A binder for this site on the DNA primase/nucleoside triphosphatase C-terminal domain-containing protein faces mixed chemistry: a nonpolar tryptophan and proline loop, strands bearing glutamates, and several positively charged arginines and lysines. The binder here is a nanobody. All structures and binding effects described are computational estimates, and none has been tested in the laboratory.

Target sequence: MPNPLKVLDHSFKSQMEAEQFFYGIRDKYLAIGGDIKDSADFDLLCELYVKYCEYTDWPLPASPIAFYTRNISRGVGPKGGTTQGFVVKFNNGSEQEFSAKRAIRALASR

Starting nanobody: EVQLVESGGGLVQPGGSLTLSCAASGSTISNYVLAWYRQAPGKKRELVAGINRKGAANYMDSVKGRFTISRDNAKNSVYLQMNSLRAEDTAVYYCAALDLSSDYDDDDYWGQGTLVTVSS

This is the structural model for those sequences.
Amino acid sequence: MPNPLKVLDHSFKSQMEAEQFFYGIRDKYLAIGGDIKDSADFDLLCELYVKYCEYTDWPLPASPIAFYTRNISRGVGPKGGTTQGFVVKFNNGSEQEFSAKRAIRALASR
Amino acid sequence: EVQLVESGGGLVQPGGSLTLSCAASGSTISNYVLAWYRQAPGKKRELVAGINRKGAANYMDSVKGRFTISRDNAKNSVYLQMNSLRAEDTAVYYCAALDLSSDYDDDDYWGQGTLVTVSS
């Protein structure tokens, strides 16, 4: 079932549409490297992550200041291996990997 | 697959302390975000504290300065030190291992819970 959602001024008709959009951002920065900050891409990711934390009752450890992308190792077993994802950087020096798909699902379910 | 077993719950007076432990088996927890949640009667389950793979911790506001989460990857365990306990801390406490980088919730694991009662 399509679940529309909105991130800032971007409206998405479905979770898949939102995933394709944010995967586009991920793939861009996997190619060029570096931090995602001081940009429209940062603003979109920041809203996504902050709302994701809000909707899952996960306290932000500090304010997000940048994002980056990387390959992320997962556990072992049939679902193990490496995936590509975002990492949020906080102004207290800590970082956290997160799934854009899980974040989008959380927003779409509200 | 990870199995989580909490221990250390019990009855304690206000102002007292308890240490909760959560032992994992089946797989290593080193790649998971570890968390303690709690659920009081008639209330929603809420996050108490989390600790990421690198040891960075976050806490709900009402427990900051009183509770400390820690992890010991070599012992495949996560802990919650609870000091200055209050009546409102009374709840069933659940340990969780969360793969927040996974696109799917079925890579998350939960314990059965341990009861903490703070009563004079």

Numbering is sequential along each chain and follows no antibody scheme. Each trial makes replacements in the best nanobody so far, the incumbent, and is compared with it.

Trial 1 changes lysine 54 to glutamine and serine 101 to alanine, and is favored by the calculation. In CDR2, Gln54 grazes target Glu95, whereas the lysine has no stable partner. In CDR3, Ala101 keeps the serine's packing against target Ile72 and adds target Arg74 and Glu97, while binder Tyr32 settles against target Gly75. Neither replacement can be credited alone, and both are carried forward.

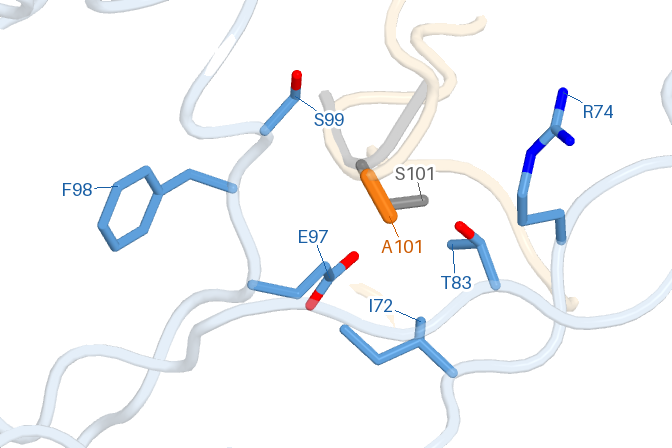
Serine 101 to alanine near target Ile72, Arg74 and Glu97, with the old side chain gray, the new one orange and target residues blue. Only one of the repeated predictions is pictured each time, with dashes for its possible hydrogen bonds; some don't hold up in repeat predictions, and the text doesn't count them.

Trial 2, arginine 53 to tyrosine, leaves the prediction about unchanged. Binder Arg53 forms a salt bridge with target Glu97 and a hydrogen bond to the target Ser73 backbone, but lies near the like charge of target Arg70. Tyrosine packs against Glu97 and bonds to its backbone, so lost attraction and relieved repulsion may balance. The incumbent stays.

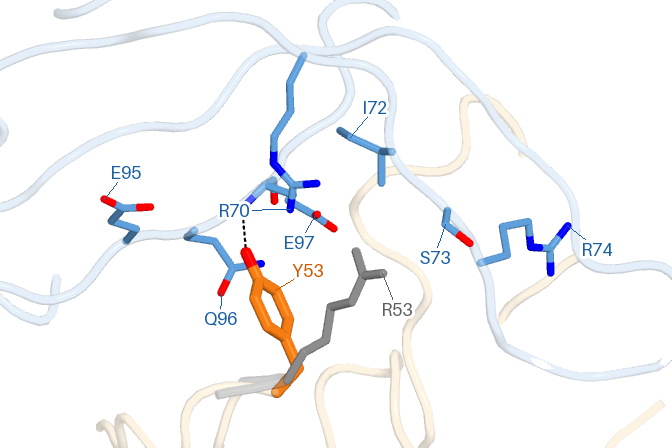
Arginine 53 to tyrosine beside target Arg70, Ser73 and Glu97.

Serine 27 to asparagine with asparagine 58 to glycine, trial 3, is disfavored. Either residue at binder position 27 rests on target Val76. Glycine, however, gives up the asparagine's packing against target Trp58 and Pro61 and its hydrogen bond to the target Pro59 backbone, a plausible but unisolated cause.

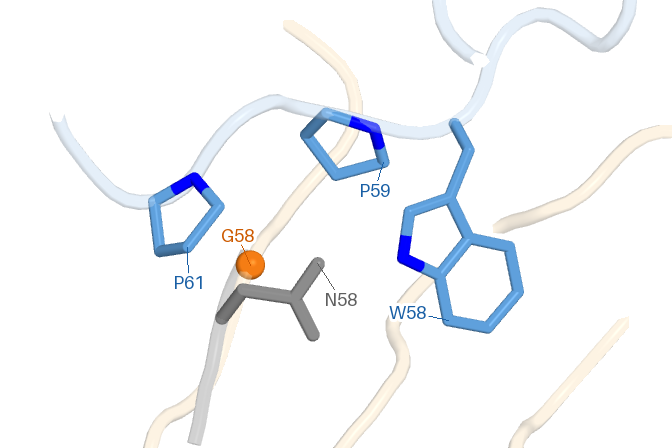
Asparagine 58 to glycine at target Trp58, Pro59 and Pro61.

Trial 4 combines arginine 53 to serine with tyrosine 104 to aspartate and is roughly neutral. Binder Ser53 keeps none of the arginine's contacts, and position 104 trades packing against target Lys79 for a glancing approach to target Arg102. The contacts do not explain why these losses cost so little. Neither replacement is kept.

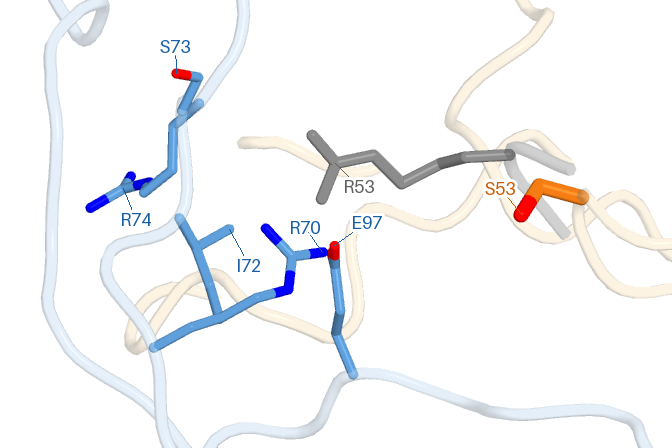
Arginine 53 to serine, with target Arg70, Ser73 and Glu97.

In trial 5, serine 102 to threonine and aspartate 106 to glutamine are together strongly disfavored. Binder Thr102 packs against target Arg74 and Thr83 but lacks the serine's hydrogen bond to that arginine. Binder Gln106 bonds to Arg74 instead, abandoning the aspartate's salt bridge with target Lys79. Several other contacts shift, suggesting a less suitable arrangement of CDR3.

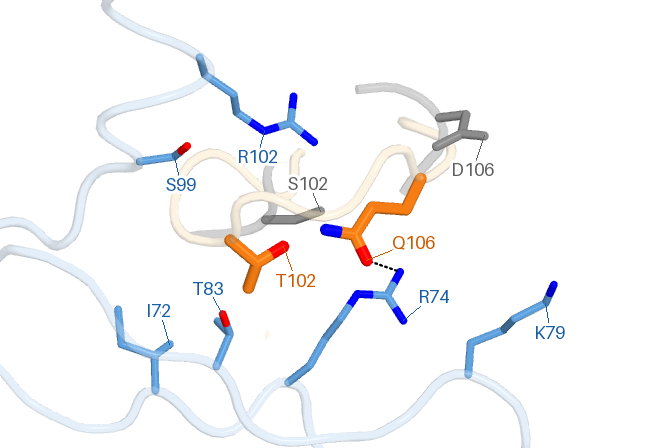
Serine 102 to threonine and aspartate 106 to glutamine among target Arg74, Lys79 and Thr83.

Arginine 53 to threonine, trial 6, is disfavored by the calculation. Contacts with target Ser73 and Glu97 disappear, and binder Tyr32 leaves target Gly75. Serine also loses the arginine's contacts in the neutral trial 4, albeit alongside another replacement, so that loss is an incomplete explanation.

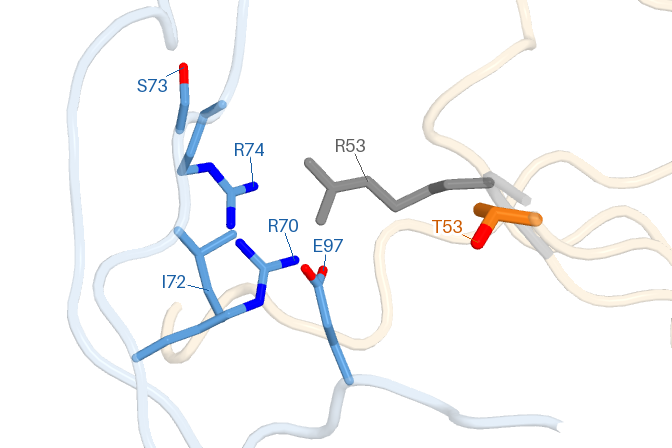
Arginine 53 to threonine, with target Arg70, Ser73 and Glu97.

Trial 7 changes serine 102 to methionine and tyrosine 104 to proline, and the calculation strongly disfavors it. No reliable binding geometry emerges, so new contacts cannot be assigned. Methionine lacks the hydroxyl that bonds to target Arg74, and proline restricts the backbone while removing the ring that meets target Lys79; either could unsettle CDR3.

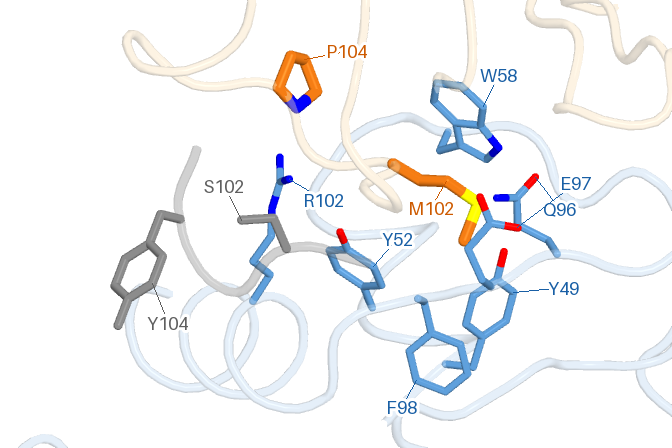
Serine 102 to methionine and tyrosine 104 to proline, superposed on the earlier pose, with target Trp58, Phe98 and Arg102.

Asparagine 58 to valine, trial 8, is favored and enters the incumbent. The hydrogen bond to the target Pro59 backbone goes, but valine packs against all of target Trp58, Pro59 and Pro61. A compact hydrocarbon side chain probably suits these nonpolar rings better than an amide does.

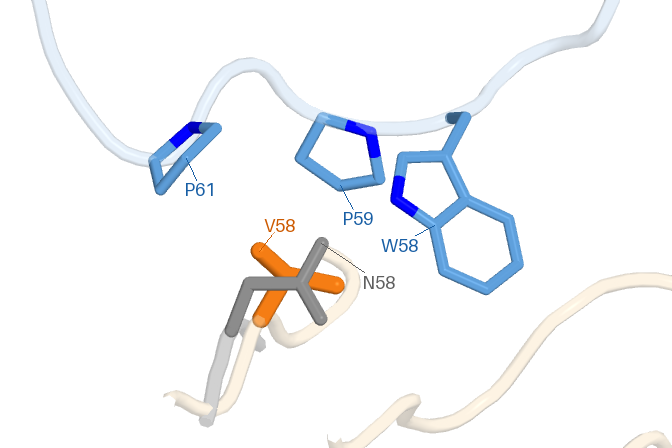
Asparagine 58 to valine at target Trp58, Pro59 and Pro61.

Trial 9, leucine 98 to tryptophan, is heavily disfavored. Binder Leu98 lies against target Trp58, whereas the new indole loses that contact and only brushes target Arg102. The larger ring apparently cannot occupy the leucine's place.

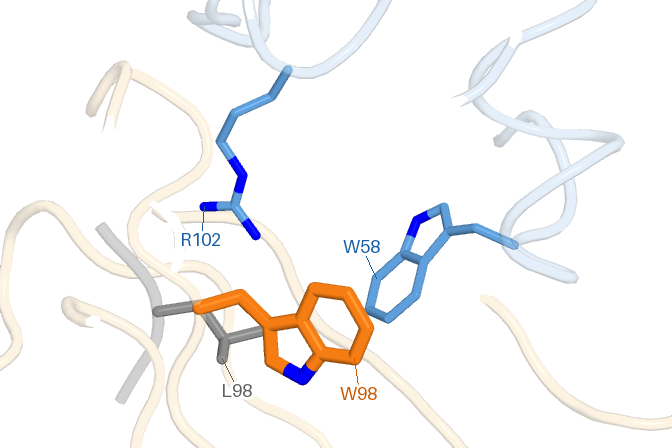
Leucine 98 to tryptophan, with target Trp58 and Arg102.

With aspartate 108 to tryptophan, trial 10 is strongly disfavored. The replacement removes a salt bridge to target Arg102, and the variant cannot be placed on the target with confidence. Lost charge, added bulk or both may be responsible.

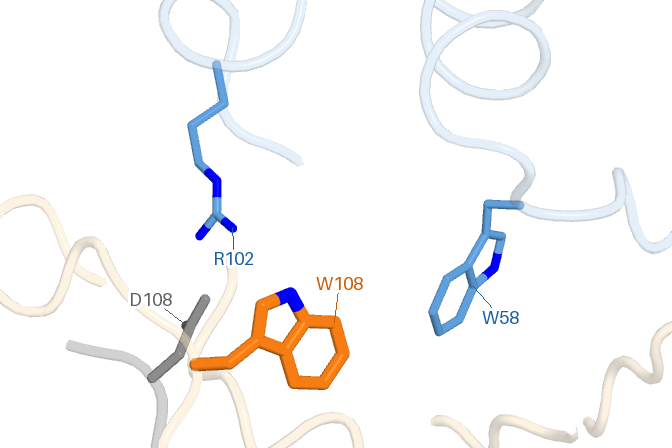
Aspartate 108 to tryptophan, superposed on the earlier pose, near target Trp58 and Arg102.

Trial 11 changes alanine 35 to phenylalanine, which the calculation disfavors by a wide margin. The methyl group of binder Ala35 already touches target Trp58, so a phenyl ring would probably crowd it. The variant's binding geometry is too uncertain to confirm this.

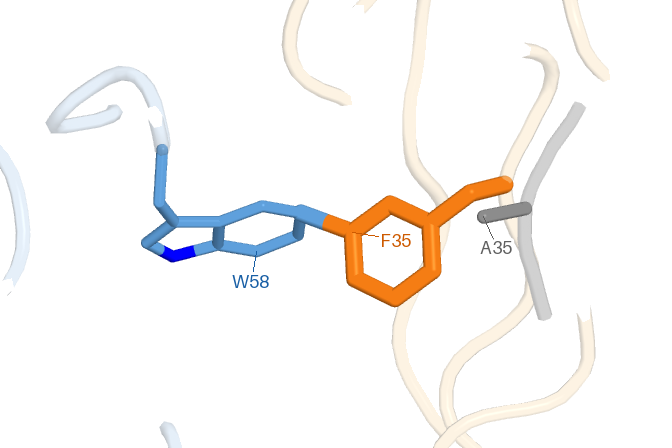
Alanine 35 to phenylalanine beside target Trp58.

Glycine 50 to serine, trial 12, makes no appreciable difference. Serine packs against target Trp58, which the glycine only skims, and binder Leu100 also gains contact with that ring, but binder Val58 loses it. Packing seems merely redistributed, and the incumbent stands.

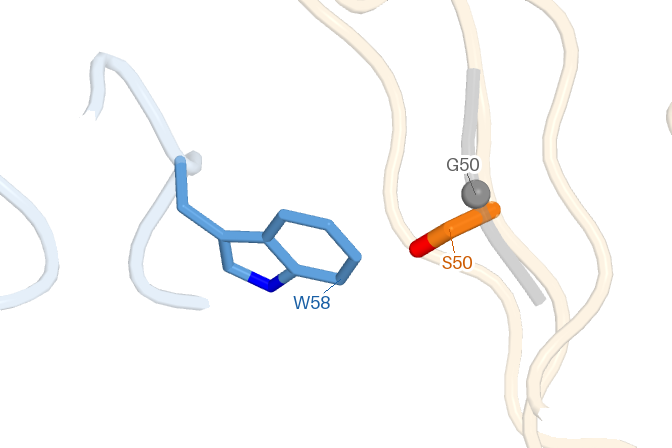
Glycine 50 to serine beside target Trp58.

Trial 13 pairs alanine 101 to tyrosine with aspartate 103 to tryptophan and is strongly disfavored. Binder Tyr101 retains the alanine's packing and adds a hydrogen bond to target Glu97. Binder Trp103 meets target Gly81, giving up the aspartate's hydrogen bond to target Ser99 and packing against target Lys101. Binder Ser102 and Asp107 also lose their polar links to target Arg74, so the combined bulk may disrupt the loop's network.

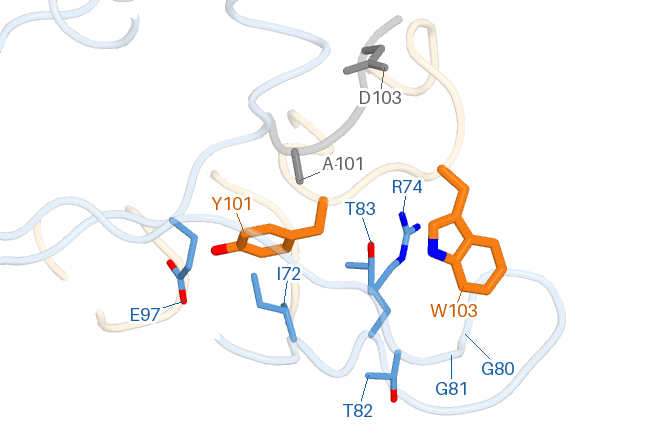
Alanine 101 to tyrosine and aspartate 103 to tryptophan, with the old binder superposed on the new pose, near target Ile72, Arg74, Gly81 and Glu97.

In trial 14, aspartate 107 to tyrosine is disfavored. Salt bridges to target Arg74 and Lys79 give way to packing against the same residues. A neutral ring appears to be a poorer partner than a carboxylate for these cations.

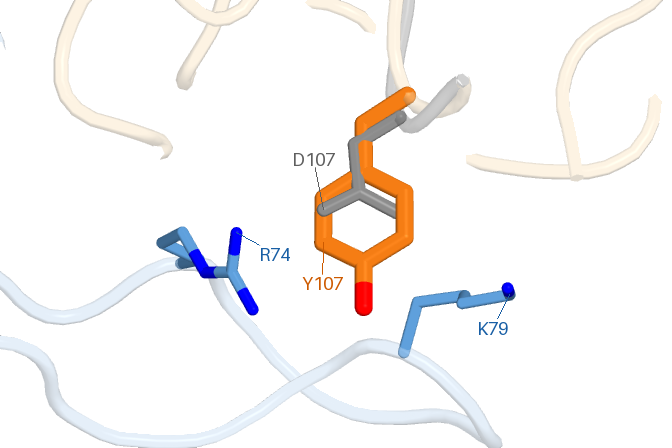
Aspartate 107 to tyrosine, with target Arg74 and Lys79.

Aspartate 106 to glutamate, trial 15, is favored by the calculation and carried forward. In this incumbent the aspartate has no persistent target contact, and the glutamate makes none either. Target Arg102, however, gains a hydrogen bond with the backbone of binder Tyr104 and a salt bridge with binder Asp105. The benefit may therefore be indirect, through loop conformation.

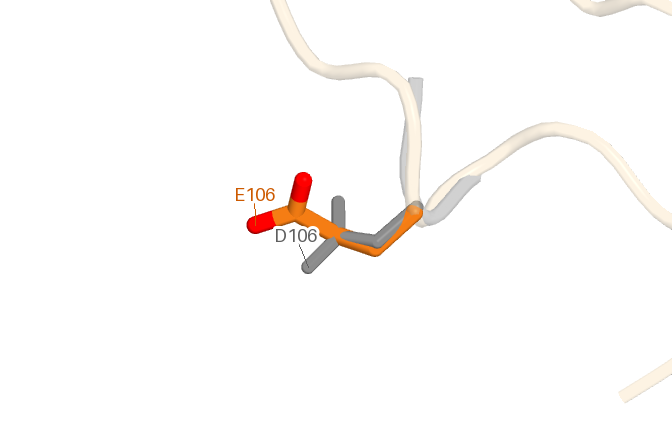
Aspartate 106 to glutamate, with no target residue near enough to draw.

Trial 16, asparagine 52 to alanine with valine 58 to alanine, is sharply disfavored. Binder position 52 loses its hydrogen bond to the target Glu95 backbone, and Ala58 reaches only target Pro59 of the valine's three partners. Binder Asn31 also releases target Arg74. Both truncations remove contacts, and their effects cannot be separated.

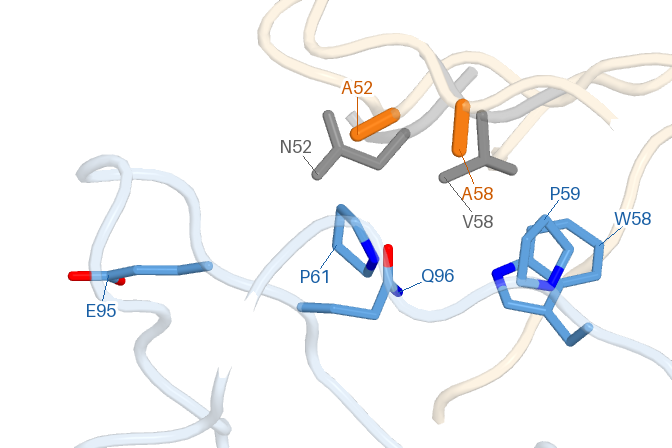
Asparagine 52 to alanine and valine 58 to alanine, with target Trp58, Pro59, Pro61, Glu95 and Gln96.

Valine 58 to leucine and serine 102 to lysine make up trial 17, which is strongly disfavored. Leucine keeps target Trp58 and Pro59 but misses Pro61. Lysine preserves the serine's backbone hydrogen bond to target Arg102, yet brings positive charge toward a basic surface. Poorer fit or repulsion may outweigh the contacts gained with target Lys79 and Lys101.

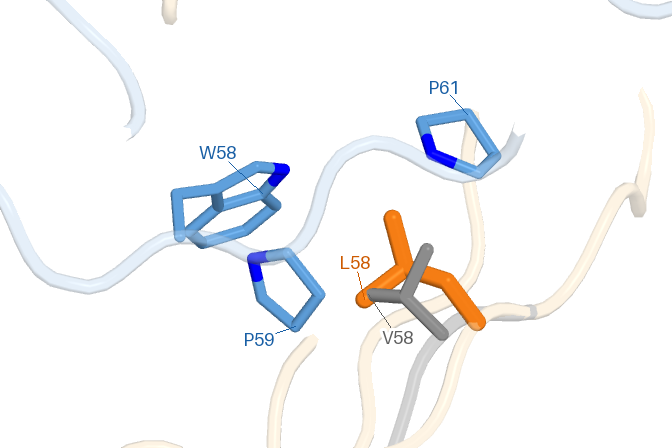
Valine 58 to leucine at target Trp58, Pro59 and Pro61.

Trial 18 changes asparagine 31 to glycine, and the calculation disfavors it heavily. Binder Asn31, in CDR1, packs against target Ser73 and Arg74 and bonds to the latter's backbone; glycine does neither. Binder Arg53 and Asp99 also lose hydrogen bonds to this stretch of target backbone, suggesting that the asparagine helps position it.

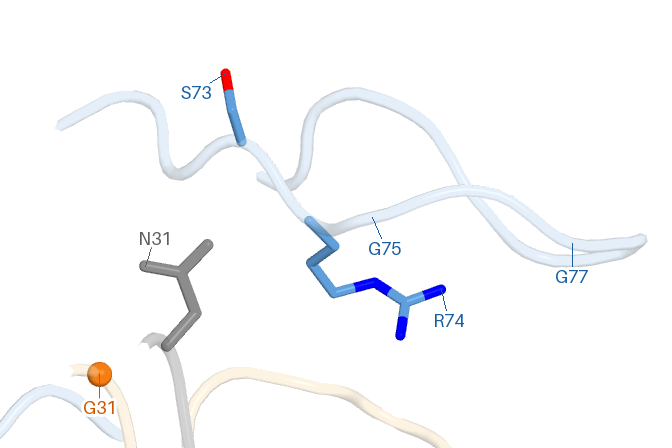
Asparagine 31 to glycine, with target Ser73, Arg74 and Gly75.

The best design overall carries lysine 54 to glutamine, asparagine 58 to valine, serine 101 to alanine and aspartate 106 to glutamate. The calculation strongly favors it over the start and predicts its interface with confidence.

Final nanobody: EVQLVESGGGLVQPGGSLTLSCAASGSTISNYVLAWYRQAPGKKRELVAGINRQGAAVYMDSVKGRFTISRDNAKNSVYLQMNSLRAEDTAVYYCAALDLASDYDEDDYWGQGTLVTVSS

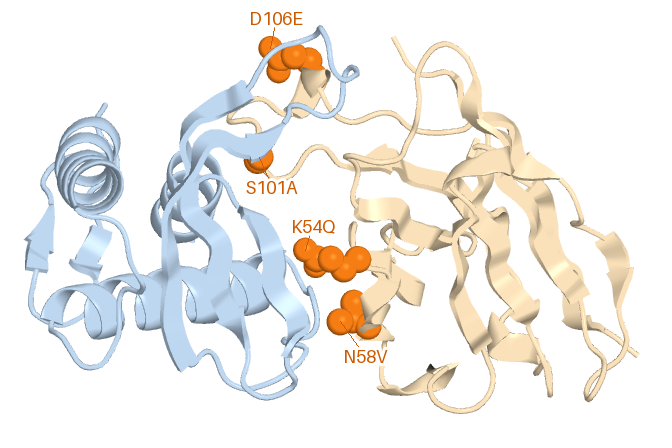
The whole final complex, with the target pale blue, the binder pale orange and side chains that differ from the start as orange spheres.

The predictions favor a binder that surrounds target Trp58 and its neighboring prolines with modestly sized nonpolar side chains: Val33, Ala35, Leu47, Val58 and Leu98. Valine is the preferred residue among those tried at binder position 58, and large aromatics at 35 or 98 are disfavored. Along the target backbone, the models favor keeping the hydrogen bonds from binder Asn31 and, less certainly, Asn52, while position 53 tolerates some replacements.

Toward target Arg74, Arg102 and Arg105, the predictions favor an acidic CDR3, with aspartates at 99, 103, 105, 107 and 108 and glutamate at 106. Exchanging the contacting aspartates for aromatic rings is disfavored wherever tried. Small residues also appear preferable at binder positions 101 and 102, although that evidence comes entirely from paired replacements.